We begin with a nanobody that sits across a helical face of the response regulator DrrA, from Bacteroidota, and reaches onto a neighbouring loop. Every structure and binding effect here is computed rather than measured, and may be mistaken.

Here is the target: MKKKVLLCDNDPDIIEIVSLILSGKGFQVFISTNCEEVPQKIDKYDPDLIIMDLWIPEMGGEKATVLLKNTPKYQDIPVIILSANNEIENISKRSGADGFIAKPFEIKELVDKINSYINGGAK

And here is the starting binder: QLQLVESGGGLVQAGGSMRLSCAASGFIGDLVMGWHRQAPGKQRELVAKIFITYTRYDDSVKGRFTISRDNTKNTVYLQMNSLKVEDTAVYYCAAALGVFSEDPDYWGQGTQVTVSS

Folding the sequences together gives this model.
């Protein structure tokens, strides 16, 4: 079965581009355009990994990640923060995110990071 | 080093069509490819870009210009229809390694497009 990625972002261009990359690499991609939908989308699609944008309404990706990591039902799902924010490493650490990818990125960088968490880090 | 060489520019009457080609010295399938233009006295601006099947156009050319690529020939095209005098510029082919990069990593030498009334 294809591995499932939940992409949390409300920018149509980011959604299209990231979905194209991941679908081309054999992932199934689901979208959440706001933080309020994220728990329902997790319950519905059972994603193997979450990509979280920092600018996603309403609470933002940092706070959304904190909430997920403090909720026993969701805390074991890997979360990767995706942002152009120059504080991304610090934000990822304090939110409890499992990793981060800075924009701009190369395709290999994104795919390798995702695979490292989905395949148990054996890469 | 990726090299980009534009061709196909020249003089065309307003309302006419022209197709630009950009030959790359290597594989372009994983790159963000684009066309930029610089009119006399103006800053260089993005015209169109393509990544896989994703395309984006400047508002001034939407519906008139089409970017495309042939990865087997390592070539990018810009089909320009319904040309206007305002489209007169040097057109540059560009490539970026980074997805969502604002600055291309590689540039061609440029090809002049002149639209006469």
């Amino acid at each position: 079965m294809k591995k499932k990625v939940l992409l949390c972002d409300n920018d149509p261009d980011i959604i299209e581009i990231v979905s194209l990359i991941l679908s081309g690499k054999g992932f199934q991609v689901f979208i959440s355009t706001n933080c309020e939908e994220v728990p329902q989308k997790i319950d519905k699609y059972d994603p193997d990994l979450i990509i979280m944008d920092l600018w996603i309404p309403e609470m933002g990706g940092e706070k959304a990640t904190v909430l997920l990591k403090n909720t026993p039902k969701y805390q074991d799902i890997p979360v990767i923060i995706l942002s152009a924010n120059n504080e991304i490493e610090n934000i990822s650490k304090r939110s409890g995110a499992d990793g981060f990818i800075a924009k701009p990125f190369e395709i290999k960088e994104l795919v390798d990071k995702i695979n490292s968490y989905i395949n148990g880090g054996a890469k | 080093q990726l090299q980009l060489v534009e061709s196909g520019g020249g003089l065309v009457q307003a309302g006419g069509s022209m197709r630009l080609s950009c030959a790359a010295s290597g594989f372009i399938g994983d790159l963000v490819m684009g066309w930029h233009r610089q009119a006399p006295g103006k800053q260089r601006e993005l015209v169109a870009k393509i990544f896989i099947t994703y395309t984006r156009y400047d508002d001034s050319v939407k519906g008139r210009f089409t970017i495309s690529r042939d990865n087997t020939k390592n070539t990018v095209y810009l089909q320009m229809n319904s040309l206007k005098v305002e489209d007169t510029a040097v057109y540059y082919c560009a490539a970026a390694l980074g997805v969502f990069s604002e600055d291309p990593d590689y540039w061609g030498q440029g090809t002049q497009v002149t639209v006469s009334s």

Numbering is sequential along each chain and follows no antibody scheme. In the binder's CDR2, F51 rests on target I17, I21 and I107, I52 lies against L20, and Y54 and R56 both meet D13. In CDR3, V99 makes a backbone hydrogen bond with target F105, F100 settles between helix and loop, and S101 leans on P104. We compare each design with the current lead, which for now is this starting binder.

Our first mutation is Y54R. The binder's tyrosine hydrogen-bonds to target D13 and lies along D13, E16 and I17. By the score, the design is far inferior, and the binder can no longer be placed reliably. Arginine might seem suited to two acidic neighbours, but charge apparently cannot replace the ring's fit against the helix.

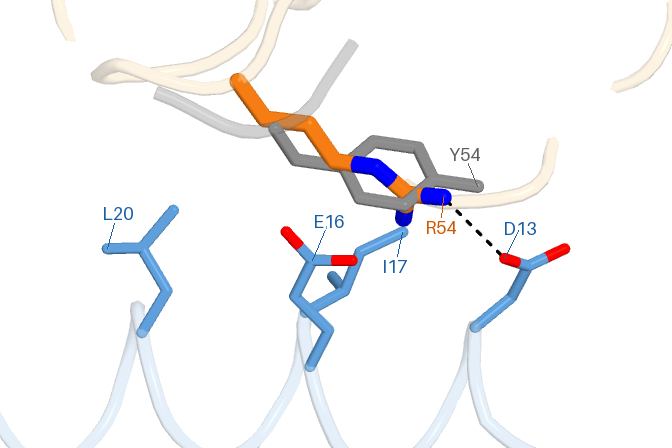
Y54R beside target D13, E16, I17 and L20, with the old side chain in gray, the new one in orange and the target's residues in blue. Throughout, dashed lines are the polar contacts of just the one model drawn; the text follows the consensus of the predictions, so the two can differ.

Y54A cuts the same side chain to a methyl group, removing the hydroxyl that meets target D13 and the ring that covers E16 and I17. It is far inferior, with no dependable pose. That suggests the tyrosine itself contributes, beyond any trouble arginine causes.

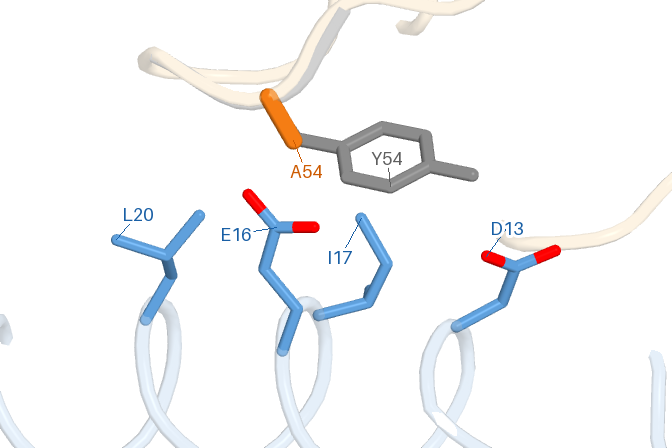
Y54A with target D13, E16, I17 and L20.

Over in CDR3, F100L replaces a ring that touches target I14, I17, V18, K103 and F105. The score puts this design far below the current lead, and its placement is uncertain. Leucine is still hydrophobic, but is probably too small to span the space between helix and loop.

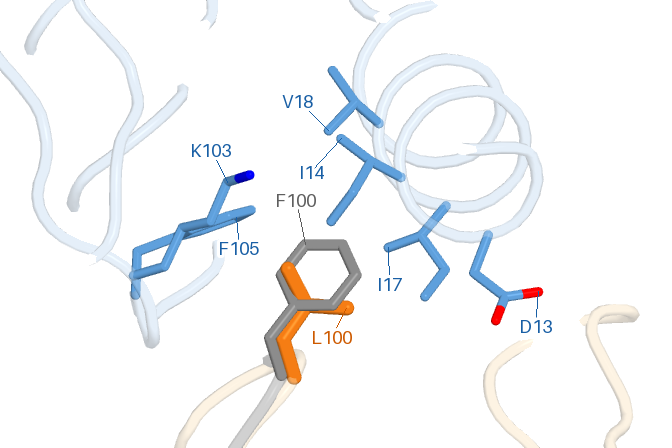
F100L among target I14, I17, V18, K103 and F105.

With Y54N, a small amide replaces the tyrosine that bonds to target D13 and rests on the helix. The result is far inferior, and no clear pose emerges. Asparagine can form hydrogen bonds, but it likely lacks the necessary reach and flat surface.

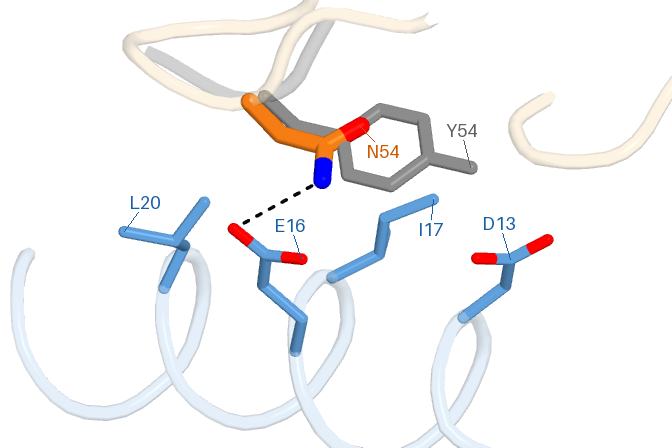
Y54N next to target D13, E16, I17 and L20.

G98I adds a side chain where the binder's glycine only grazes target P104 and F105. This design is inferior by the score. Without a trustworthy pose, we can only guess that a rigid, branched hydrophobe fits this spot poorly.

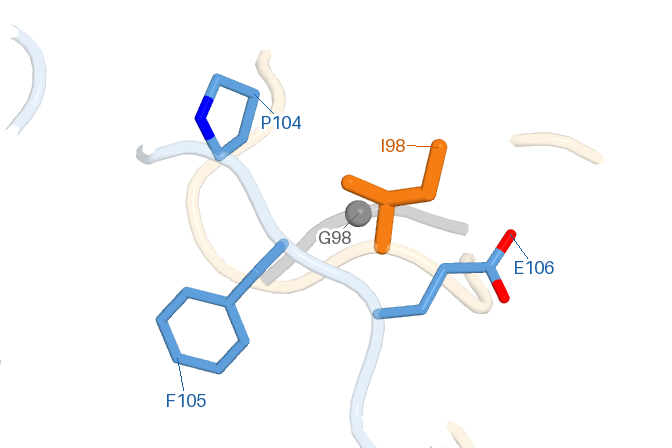
G98I near target P104, F105 and E106.

Now take two mutations together, I52E and S101M. The binder's isoleucine lies on target L20, and its serine on P104. The pair proves far inferior and leaves the binding geometry unresolved. Putting a charge against leucine is a plausible cost, but we cannot separate it from the effect of the methionine.

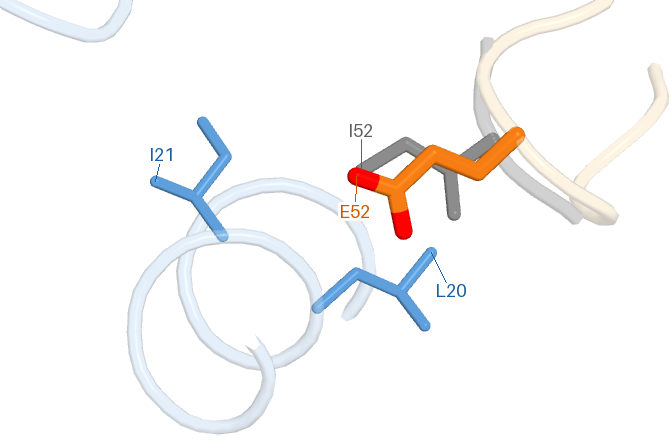
I52E, laid onto the earlier design's pose, with target L20 and I21.

In CDR1, D30G removes an aspartate that just brushes target I107. By the score it is inferior, and it has no reliable pose. So faint a contact does not explain the loss, though glycine may loosen the binder's loop.

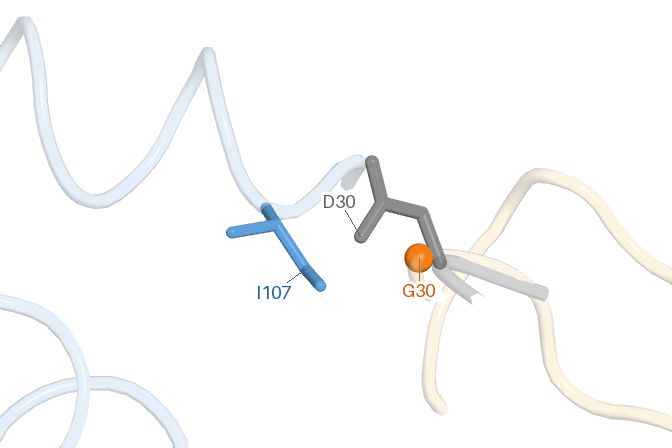
D30G beside target I107.

L97K changes a CDR3 leucine that makes only glancing contact with target F105 and E106. This design is far superior by the score and becomes the current lead. The lysine rests against E106, while the binder's F100 loses its contact with target V18. No salt bridge appears, but a positive side chain probably suits this acidic stretch better than leucine does. We carry L97K forward.

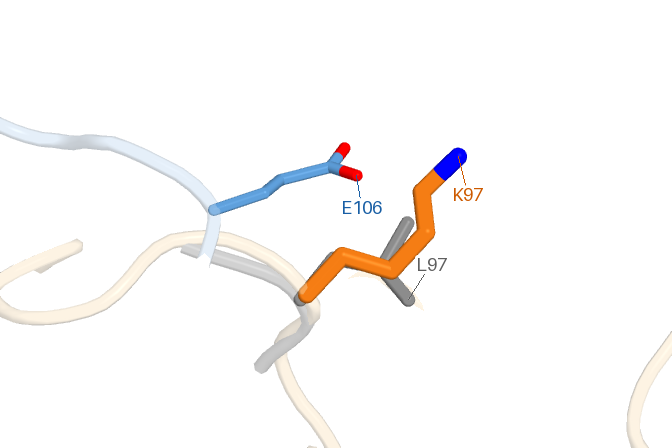
L97K with target E106.

On that background, F100M puts a flexible chain in place of the ring that now touches target I14, I17, K103 and F105. It comes out far inferior. Methionine keeps I14 and I17 and picks up P104, but gives up K103 and F105. The binder's I52 also loses a contact it has with target I21 in the current lead. Together with the leucine result, this suggests that the site needs the breadth of an aromatic ring.

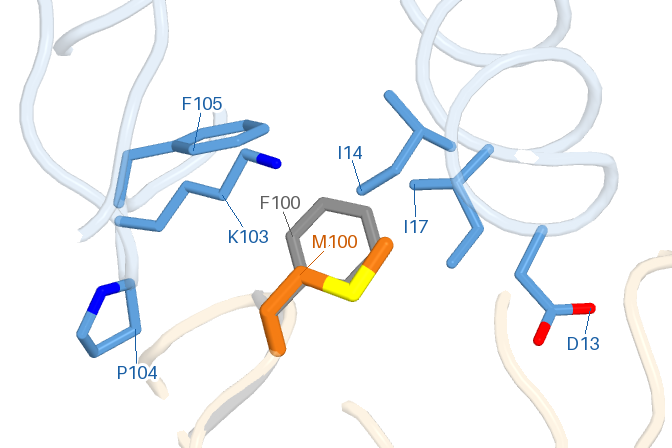
F100M among target I14, I17, K103, P104 and F105.

R56K exchanges one positive residue for another at the binder's salt bridge to target D13. The design is superior by the score, so R56K joins L97K in the current lead. Lysine makes the same salt bridge, and the contacts alone do not account for the gain. Its smaller charged tip may fit more easily beside the binder's Y54, which shares that aspartate.

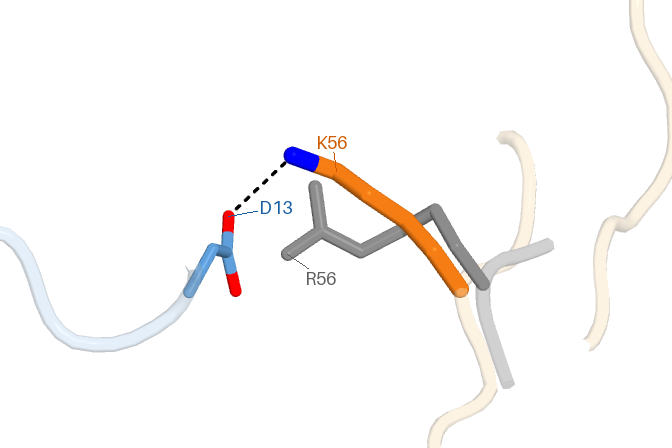
R56K facing target D13.

Next, I52Y brings an aromatic ring to where the binder's isoleucine lies on target L20 and I21. The score is essentially unchanged, and we keep isoleucine. Tyrosine touches the same two residues, and the binder's D30 now settles against target I107. This patch seems to tolerate the ring without rewarding it.

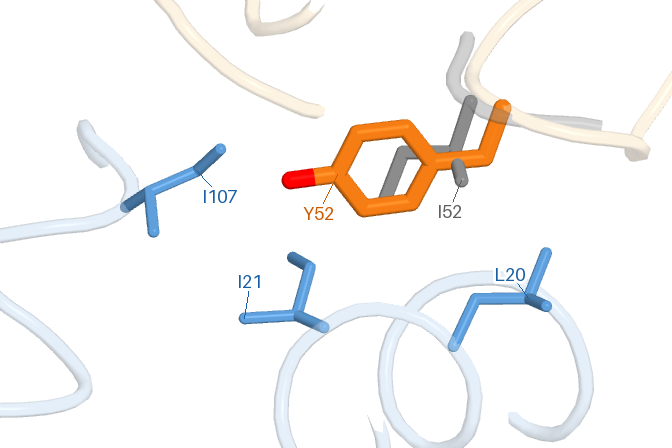
I52Y with target L20, I21 and I107.

One position along, T53I replaces a threonine that scarcely reaches target L20. This one is inferior by the score, even though isoleucine now makes fuller contact with L20. The added contact does not explain the result; perhaps threonine's hydroxyl is better suited to the solvent or to the shape of CDR2.

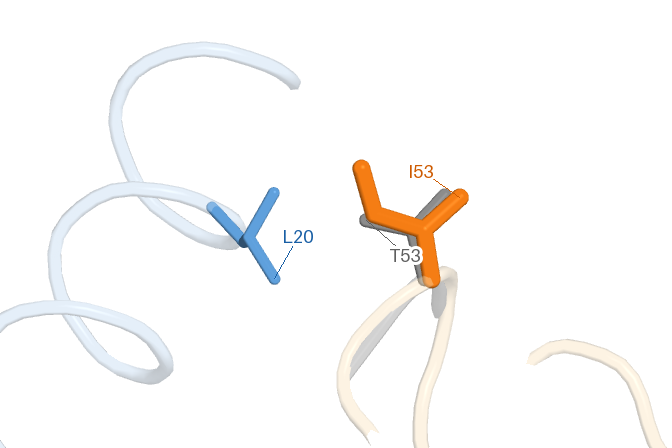
T53I beside target L20.

Y54H offers a different ring in place of the tyrosine that bonds to target D13 and covers D13, E16 and I17. It is inferior to the current lead. Histidine still touches all three, but its hydrogen bond goes to E16. Keeping a flat ring seems to preserve the pose, while the smaller ring and the lost bond to D13 may explain the shortfall.

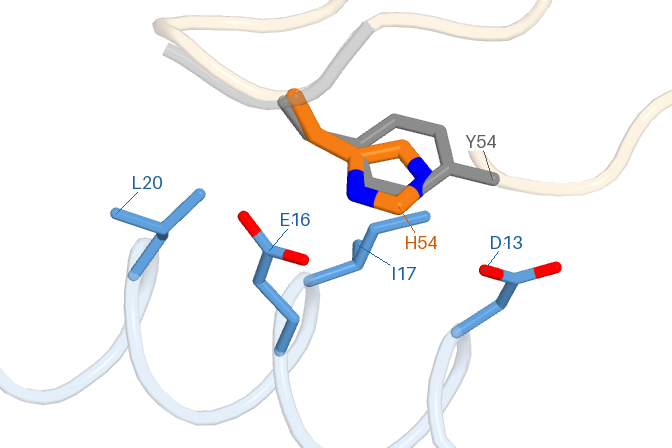
Y54H against target D13, E16, I17 and L20.

Y54D swaps that same tyrosine, with its hold on target D13, E16 and I17, for a short acid. By the score the design is far inferior, and it cannot be positioned with confidence. The ring is gone, and the new negative charge is likely repelled by both acidic neighbours.

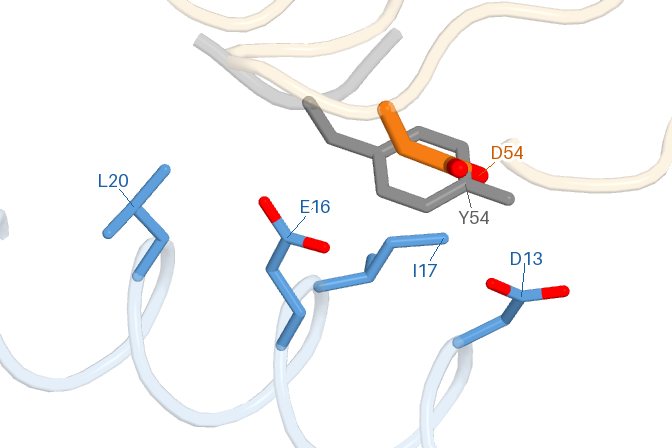
Y54D alongside target D13, E16, I17 and L20.

Back in CDR3, G98F puts a ring on the glycine that skims target P104 and F105. The outcome is inferior by the score. Phenylalanine lies against P104, F105 and E106, but the binder's K97 loses its contact with E106. Covering an acid with a nonpolar ring, at the expense of a lysine, is probably a poor trade.

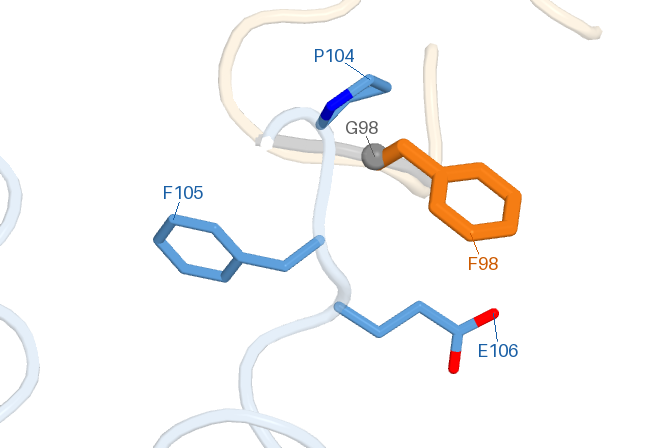
G98F with target P104, F105 and E106.

Now consider D30E together with G98R. The binder's aspartate only brushes target I107, and its glycine hardly meets P104 and F105. This design is superior by the score and becomes the current lead. E30 forms a salt bridge with target K25 and rests on I107. R98 lies along target P104, F105 and E106, hydrogen-bonds to the backbone of P104, and forms salt bridges with E106 and E109.

Glutamate's extra carbon plausibly brings its charge within reach of K25, and arginine complements the target's acids in a way that isoleucine and phenylalanine cannot. Neither mutation is tested alone, however, so the credit belongs to the pair.

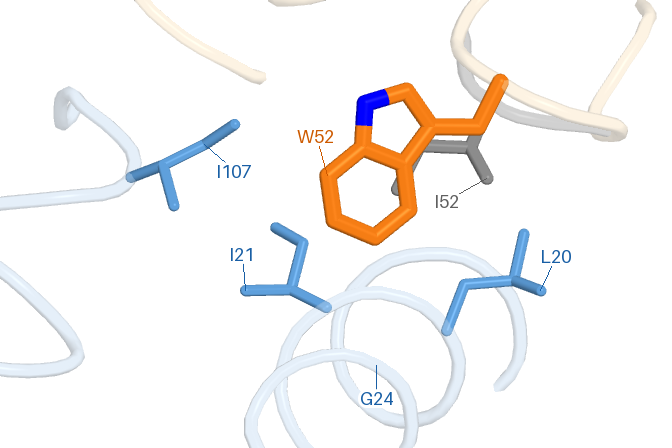
I52W with target L20, I21, G24 and I107.

That comparison follows one other design on the same L97K and R56K background, I52W, which replaces the isoleucine lying on target L20 and I21. It is inferior to that background by the score and is not kept. Tryptophan retains both contacts and reaches target I107, as does the binder's D30. The extra contacts do not explain the loss, but since tyrosine is tolerated, the larger double ring may be more than this patch comfortably holds.

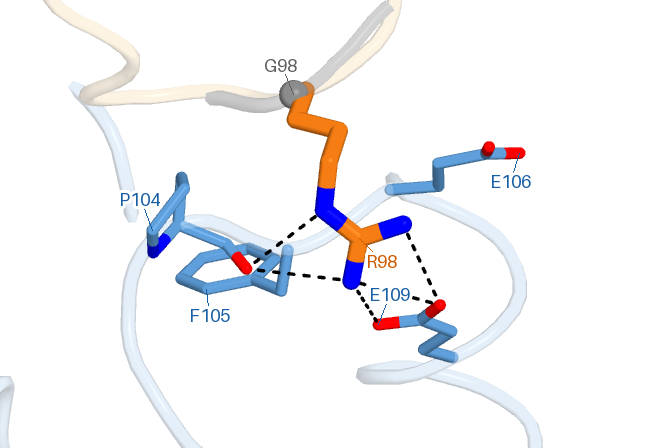
G98R with target P104, F105, E106 and E109.

The best design overall carries D30E, R56K, L97K and G98R. It is far superior to the start by the score, and its interface is predicted with confidence.

Here is its sequence: QLQLVESGGGLVQAGGSMRLSCAASGFIGELVMGWHRQAPGKQRELVAKIFITYTKYDDSVKGRFTISRDNTKNTVYLQMNSLKVEDTAVYYCAAAKRVFSEDPDYWGQGTQVTVSS

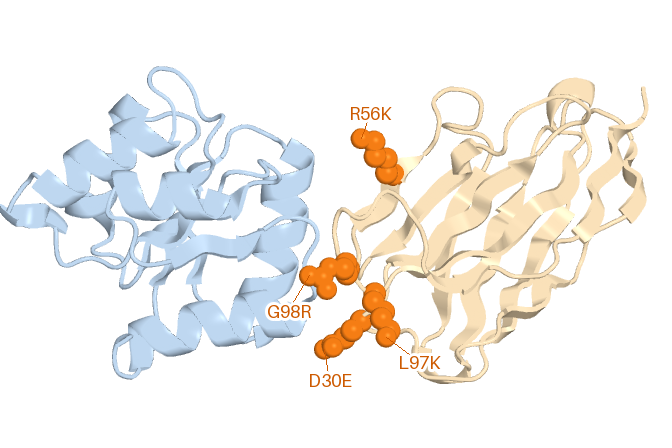
The whole final complex, with the target in pale blue, the binder in pale orange and the side chains that differ from the start as orange spheres.

So what does this target want from a binder? The predictions favor an aromatic centre, with F100 spanning the target's helix and loop, and Y54 lying on the helix while bonding to D13. Every replacement tried at those two positions is inferior. Binder F51 and the backbone bond from V99 to target F105 also sit in this core, though neither is varied. At position 52, isoleucine or tyrosine serves against target L20.

Around that centre, the predictions favor complementary charges: lysine at binder position 56 for target D13, lysine at 97 near E106, and, as a pair, glutamate at 30 for K25 and arginine at 98 for E106 and E109. They argue against giving up the ring at 54 or 100, placing an acid at 54, using glycine at 30, and adding hydrophobic bulk with tryptophan at 52, isoleucine at 53, or isoleucine or phenylalanine at 98.